The starting design was an 85-residue helical minibinder that had no well-defined way of sitting on its target, a C1q domain protein from Eubacteriales. All structures and changes in binding described here were predicted by computation, and none was checked by measurement.

Target sequence, possibly one domain of the full protein: MQVQLQGSSGGTVANNVNVLFDTVINSPSANITYNAGTGTFFVQQPGNYLISWWVNTDGAGAETTVNFGIRVLSGSVFPSVFASSPSPVTTLQLNGSVLLTVTGTPTTFSLFNNSGATVSYGTSDVQANLVIIGLT

Starting binder: DNNLRNAIYYLSINYIAAAEAGREKAAREAAEEIIFHAELYFGYEYSEEDKEEIKDRMVELLEETGGEEEAFFEAVMDLLEELAQ

Structure prediction before any mutation:
Amino acid sequence: MQVQLQGSSGGTVANNVNVLFDTVINSPSANITYNAGTGTFFVQQPGNYLISWWVNTDGAGAETTVNFGIRVLSGSVFPSVFASSPSPVTTLQLNGSVLLTVTGTPTTFSLFNNSGATVSYGTSDVQANLVIIGLT
Amino acid sequence: DNNLRNAIYYLSINYIAAAEAGREKAAREAAEEIIFHAELYFGYEYSEEDKEEIKDRMVELLEETGGEEEAFFEAVMDLLEELAQ
């Protein structure tokens, strides 16, 4: 499955809030579904998955490091996996990847803002992207 | 269990964000995911009538708590537990 956030140019995401991808680019399997209201993905089959994502950000304020991560909400015991800017920044594309092991189903996860502050997406035409691929 | 309680907490934050943005449909979808996790947490299956009551009551609870994250989450948990009988 691949999703993007395209409708939040000049928008924001609060601390602890999920990135709300609003565009399904490709959904080739019923095994993975997505709730656009919550930014939550549902994985219905055990196995290993590659998640790759990026977020275009216009900073979280002068004193804040931008930090986003993948959090498993339910179904599997799996640690949150984060990416962060190396220092407080005004503008960057932040990216990350996760090798998710799904053991219980459905497993639910999201990409969320862990910066401790509200983050601006800036004015780009595409604010975020996420791909999840089943490996097994 | 702690992961399920944390899931409801984070979904409650996302509910607040959607409702405060005027996105009523998105807020109700967040409420549905909260109910899904509450069924797992309490080991209980809510009736469709109770699910609609929970969604309607969450609108009231958001107003009563003024969108304060901890207060809203605790009020939602109390509601979910009350109806899980």

Each variant made one substitution in the reference, meaning the best binder design up to that point, and was compared with it.

In the presence of p.Ala30Phe, predicted binding to the target was enhanced. The binder now took up a defined pose, with Phe30 on its second helix resting against the target's loop residue Thr38. The ring probably reached a surface that alanine's methyl group could not. This variant became the reference.

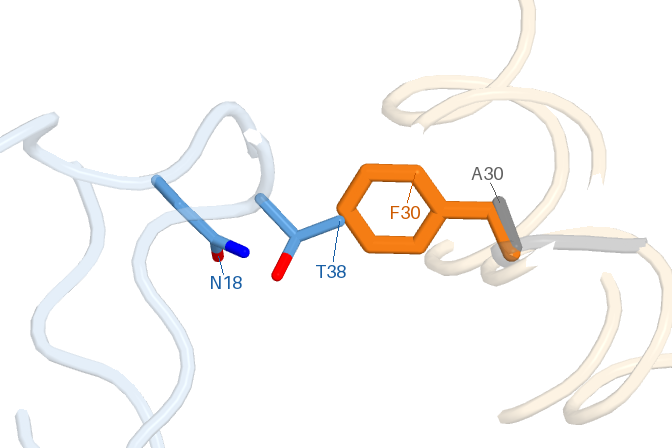
The p.Ala30Phe site with target Asn18 and Thr38, showing the old side chain in gray, the new one in orange and target residues in blue. The close-ups each come from a single predicted structure, whose polar contacts are dashed; the text counts only contacts that most of the models share.

The p.Asn14Arg variant looked, in the model, like a far worse binder than the reference. Asn14, on the binder's first helix, had hydrogen-bonded to the backbone of target Asn16 and Asn18 and touched Val17 in the same loop. With arginine, no reliable pose emerged, perhaps because its long side chain overshot those backbone groups.

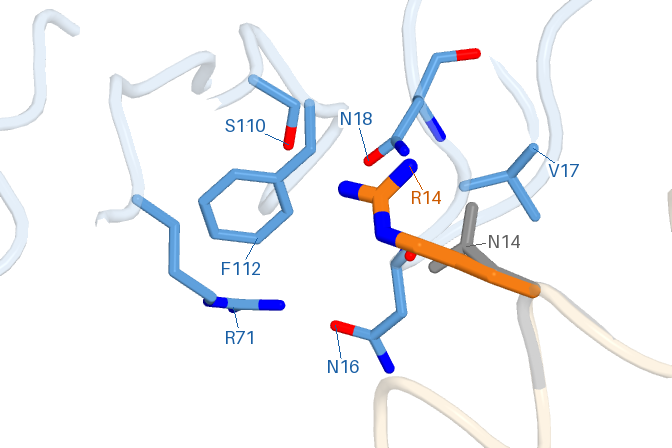
The p.Asn14Arg site with target Asn16, Val17, Asn18 and Arg71.

Predicted affinity with p.Asn14His was severely compromised, and the binder's placement became uncertain. Histidine can both donate and accept hydrogen bonds, but its ring presumably could not meet the target's backbone at the angles asparagine's amide had.

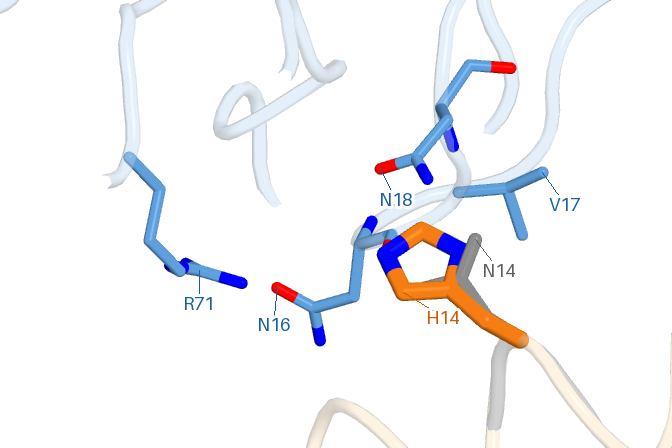
A close-up of p.Asn14His beside target Asn16, Val17, Asn18 and Arg71.

The p.Asn14Leu substitution amounted to a large predicted setback, again leaving no dependable pose. Leucine resembles asparagine in shape, but its side chain cannot form hydrogen bonds, which suggested that filling the space beside the target loop was not enough. Asn14 stayed.

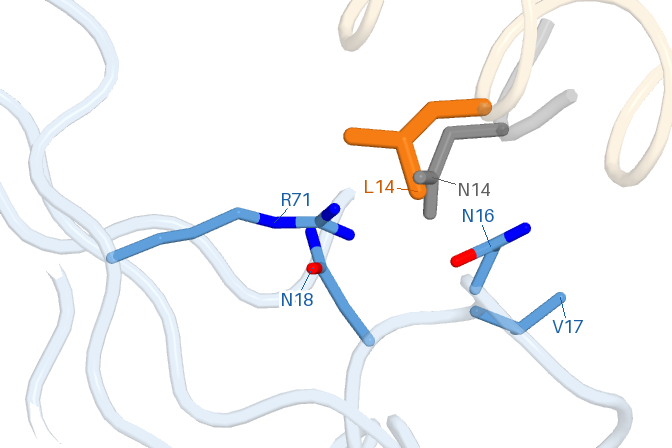
Target Asn16, Val17, Asn18 and Arg71 around p.Asn14Leu.

With p.Arg23Glu, modelled binding appeared essentially unaffected. Arg23, in a binder loop, had only grazed target Leu20 and Gly37, and glutamate made no lasting contact. So marginal a position apparently tolerated the charge reversal, and the reference was kept.

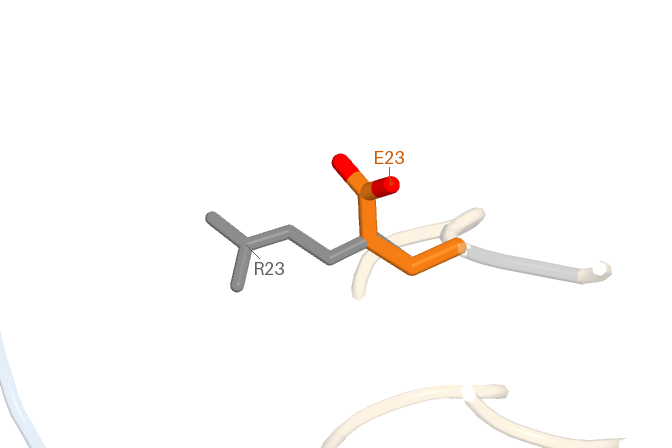
The p.Arg23Glu site, with no target residue near enough to draw.

The p.Phe30Trp variant was predicted to bind far worse than the reference. Where phenylalanine had lain against target Thr38, tryptophan left the binder without a settled position. Growing from alanine had helped, but the double ring may have exceeded the room available.

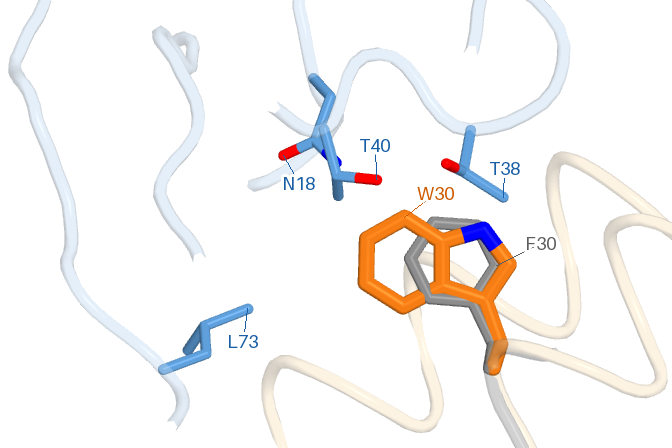
The p.Phe30Trp site with target Asn18, Thr38, Thr40 and Leu73.

Expected affinity with p.Tyr41Asn was improved. Neither the old nor the new residue, on the binder's second helix, held a steady contact with the target, so the contacts did not explain why the smaller polar side chain did better. Asn41 joined Phe30 in the reference.

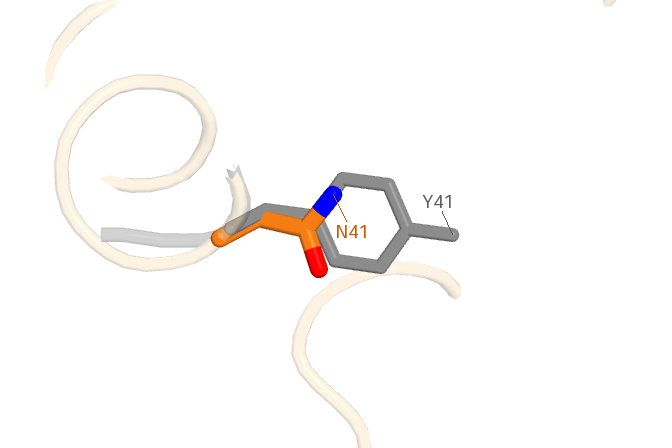
A close-up of p.Tyr41Asn, with no target residue within drawing distance.

For p.Asn14Trp, the prediction was a major setback. The binder lost the amide that had bonded to the backbone of target Asn16 and Asn18, and no convincing pose remained. A bulky indole was probably a poor fit so close to the target's main chain.

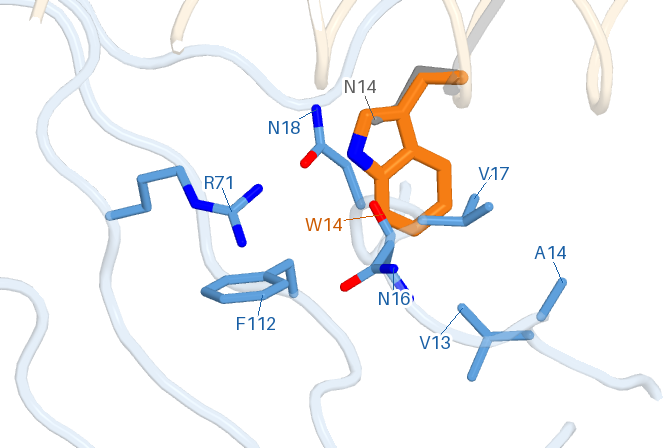
The p.Asn14Trp site with target residues including Asn16, Val17, Asn18 and Phe112.

In the presence of p.Glu33Lys, computed binding was greatly diminished. Glu33, on the binder's second helix, had hydrogen-bonded to target Thr38 and Thr40 while lying against Thr38, whereas the lysine variant could not be placed reliably. A carboxylate readily accepts hydrogen bonds from threonine hydroxyls. Lysine's charged amine can only donate, which likely spoiled the arrangement.

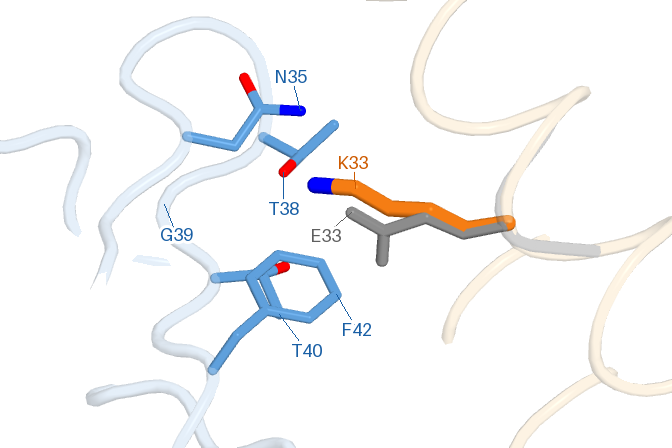
Target Asn35, Thr38, Thr40 and Phe42 around p.Glu33Lys.

The p.Phe30Leu variant looked like neither a better nor a worse binder in the prediction. Leucine leaned on target Thr38 as phenylalanine had, suggesting that the site called for moderate hydrophobic bulk, aromatic or not. The reference retained Phe30.

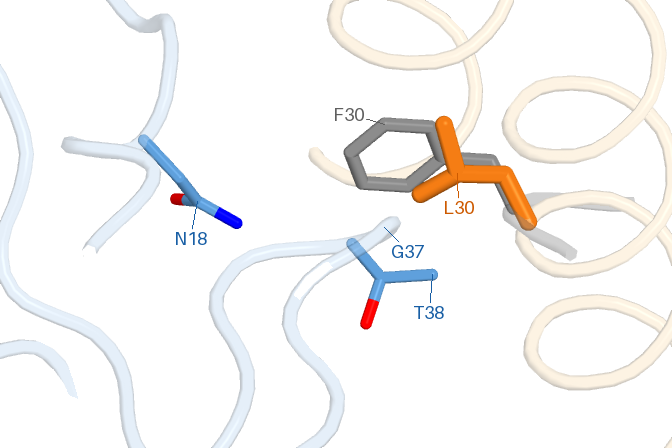
A close-up of p.Phe30Leu beside target Asn18, Gly37 and Thr38.

Predicted affinity with p.Tyr10Asp was compromised. Tyr10, on the binder's first helix, had packed against Arg71 on a target strand. Aspartate kept that contact and added a salt bridge to it. Elsewhere, binder His37 gained a hydrogen bond to target Ser74, while binder Ala17 lost touch with target Val17. Charged groups must shed water to pair up, so the salt bridge may not have repaid the loss of the broad ring.

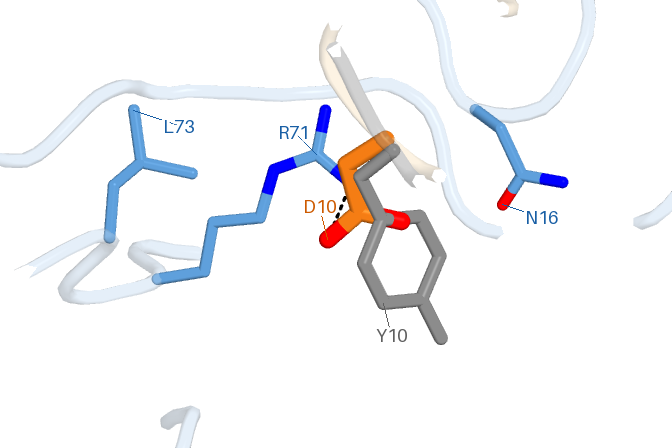
The p.Tyr10Asp site with target Asn16, Arg71 and Leu73.

The p.Arg23Leu substitution came out as a computed setback. Arginine had just brushed target Leu20, and leucine found no stable partner. Binder Glu33 and His37 gained hydrogen bonds to target Asn35 and Ser74, respectively, while binder Ala17 parted from target Val17. Since glutamate had been tolerated here, this loop position may prefer a polar side chain, although the contacts gave no clear answer.

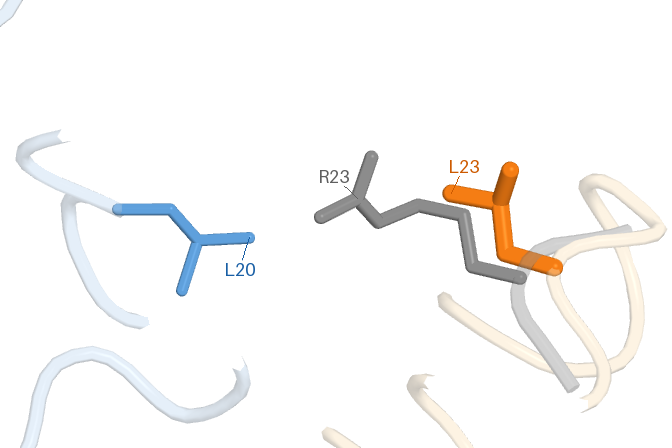
A close-up of p.Arg23Leu beside target Leu20.

With p.Tyr10Gln, modelled binding appeared diminished. Glutamine lay against target Arg71, as tyrosine had, and also hydrogen-bonded to it. Once more, binder His37 gained its bond to target Ser74 and binder Ala17 left target Val17. As with aspartate, an added polar interaction seemed a poor trade for the aromatic ring, and Tyr10 stayed.

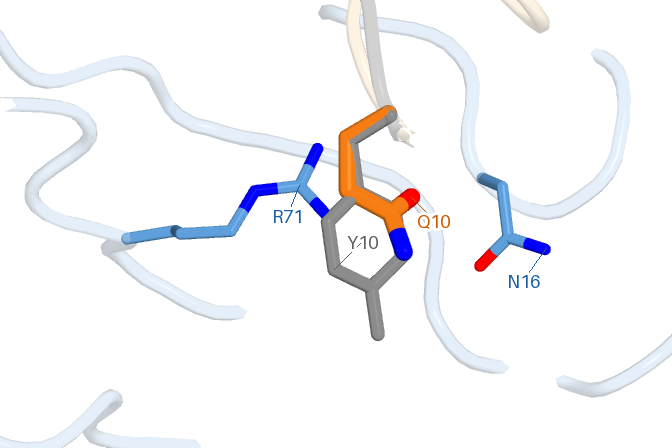
Target Asn16 and Arg71 next to p.Tyr10Gln.

The p.Asn14Tyr variant was modelled as a far worse binder than the reference. Asparagine's hold on the target loop from Asn16 to Asn18 gave way to an unresolved pose. Tyrosine carries its hydroxyl at the end of a rigid ring, probably too far out to reproduce the backbone hydrogen bonds.

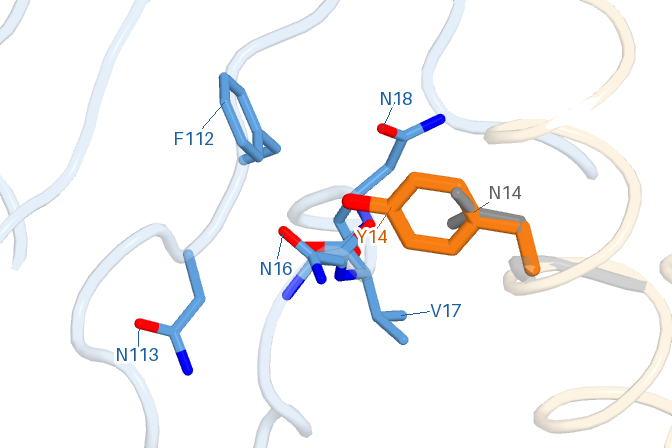
The p.Asn14Tyr site with target Asn16, Val17, Asn18, Phe112 and Asn113.

Computed affinity with p.Ala7Pro was improved. Both alanine and proline, early in the binder's first helix, made only glancing contact with target Leu73, so the contacts left the gain unexplained. Proline usually disrupts the middle of a helix but can be accommodated near its start, where it may have stiffened the backbone usefully. Pro7 was carried forward with Phe30 and Asn41.

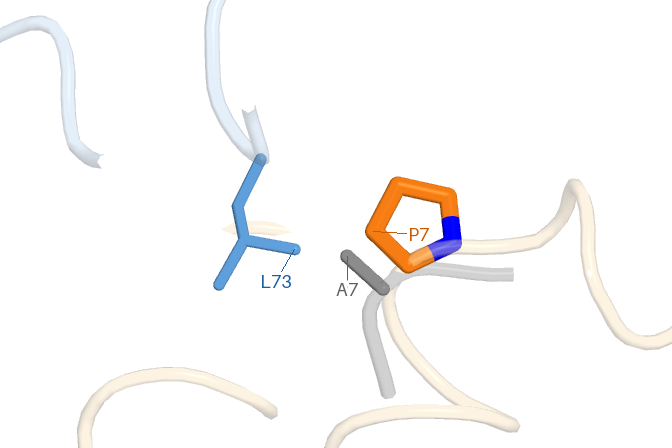
A close-up of p.Ala7Pro beside target Leu73.

For p.Phe36Met, the prediction was a large improvement. Phe36, on the binder's second helix, had made no consistent contact, but methionine nestled against Phe42 and Thr108 on the target's strands. Its flexible chain could plausibly follow a surface that the rigid ring could not. The rest of the interface shifted too: binder Tyr10 gained packing against target Asn16, binder Glu33 did so against target Thr38, and binder His37 traded packing against target Leu73 for a hydrogen bond to Ser74 beside it. Binder Ala17 lost its contact with target Val17, which suggested that this contact was dispensable. Met36 entered the reference.

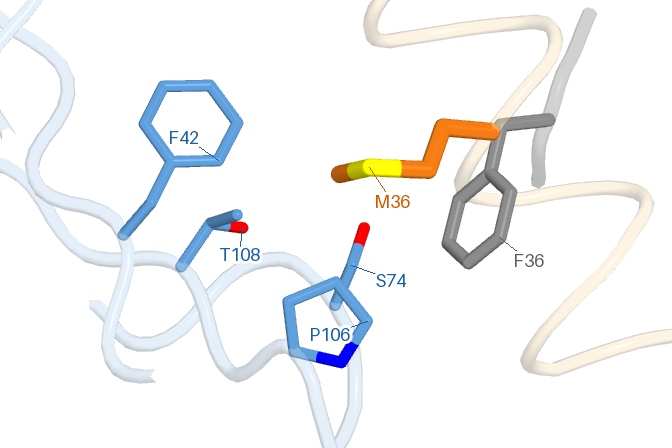
The p.Phe36Met site with target Phe42, Ser74, Pro106 and Thr108.

In the presence of p.Tyr10Val, predicted binding was diminished. Tyrosine now spanned target Asn16 and Arg71, while valine reached only Arg71. Acidic, neutral polar and small hydrophobic replacements had all fallen short, pointing to the size and flat face of the ring as the useful features.

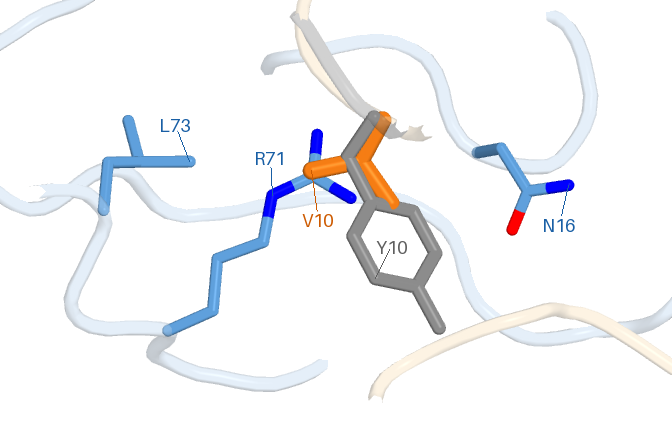
Target Asn16, Arg71 and Leu73 around p.Tyr10Val.

The p.Leu40Thr variant looked, by computation, like a worse binder than the reference. Leu40, on the binder's second helix, had rested on Pro106 in a target loop. Threonine made no persistent contact, and binder Glu33 also lost its packing against target Thr38. The shorter, more polar side chain was probably unable to cover proline's nonpolar ring.

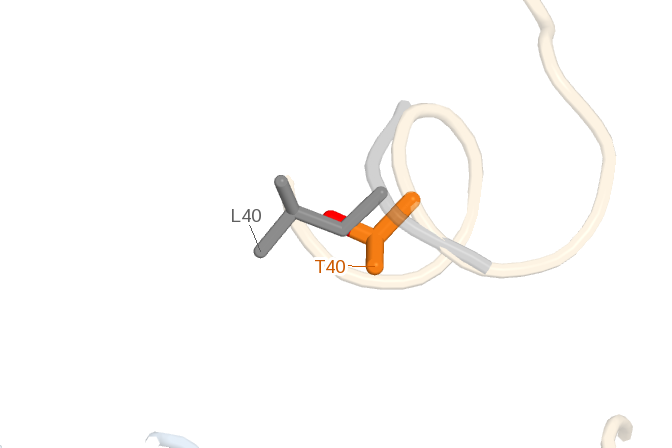
The p.Leu40Thr site, with no target residue close enough to show.

Expected affinity with p.Asn14His, now tried in the reference carrying Met36, was severely compromised. Asn14 had still been bonded to the backbone of target Asn16 and Asn18, and histidine again left the pose undetermined. Gains elsewhere had apparently not made that anchor replaceable.

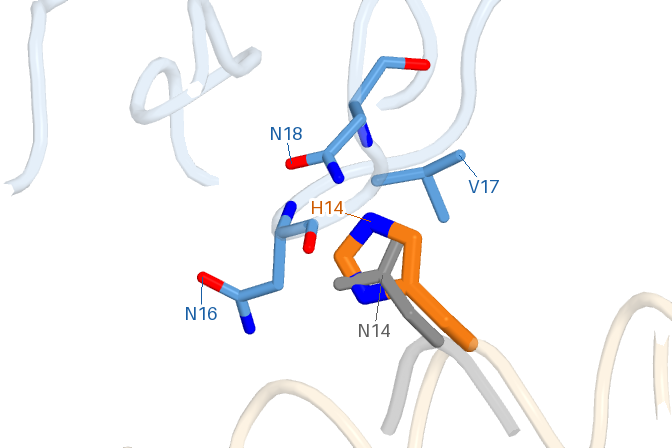
A close-up of p.Asn14His beside target Asn16, Val17 and Asn18.

The best design overall combined p.Ala7Pro, p.Ala30Phe, p.Phe36Met and p.Tyr41Asn. It was predicted to bind far better than the start, through a confidently modelled interface.

Final binder: DNNLRNPIYYLSINYIAAAEAGREKAAREFAEEIIMHAELNFGYEYSEEDKEEIKDRMVELLEETGGEEEAFFEAVMDLLEELAQ

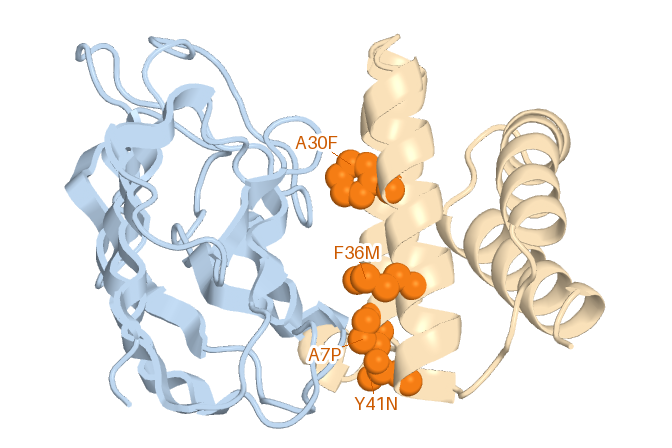
The whole final complex, with the target in pale blue, the binder in pale orange and the side chains that differ from the start as orange spheres.

Taken together, the predictions favored a binder with precise polar anchors and well-fitted packing around them. On the binder's first helix, position 14 needed asparagine to bond to the backbone of target Asn16 and Asn18, and position 10 did best with tyrosine lying across target Asn16 and Arg71. Binder Pro7 and Leu11 met target Leu73 in the final model, and binder Ile13 met target Asn16.

On the binder's second helix, the predictions favored glutamate at 33 to bond with target Thr38 and Thr40, phenylalanine or leucine at 30 against target Thr38, flexible methionine at 36 against target Phe42 and Thr108, and leucine at 40 on target Pro106. Asparagine was preferred to tyrosine at 41, and in the final model it hydrogen-bonded to the backbone of target Gly75. Binder His37 bonded to target Ser74 and the Leu73 backbone, and binder Glu29 to target Asn35, though neither position was varied. In the binder's loop, Arg23 ended up bonded to the backbone of target Gly37.

The changes most strongly disfavored in the binder were every tested replacement of Asn14, lysine at 33 and oversized tryptophan at 30. Smaller side chains at 10, threonine at 40 and leucine at 23 were also worth avoiding. An extra salt bridge or hydrogen bond did not by itself improve predicted binding when it came at the cost of a well-placed ring.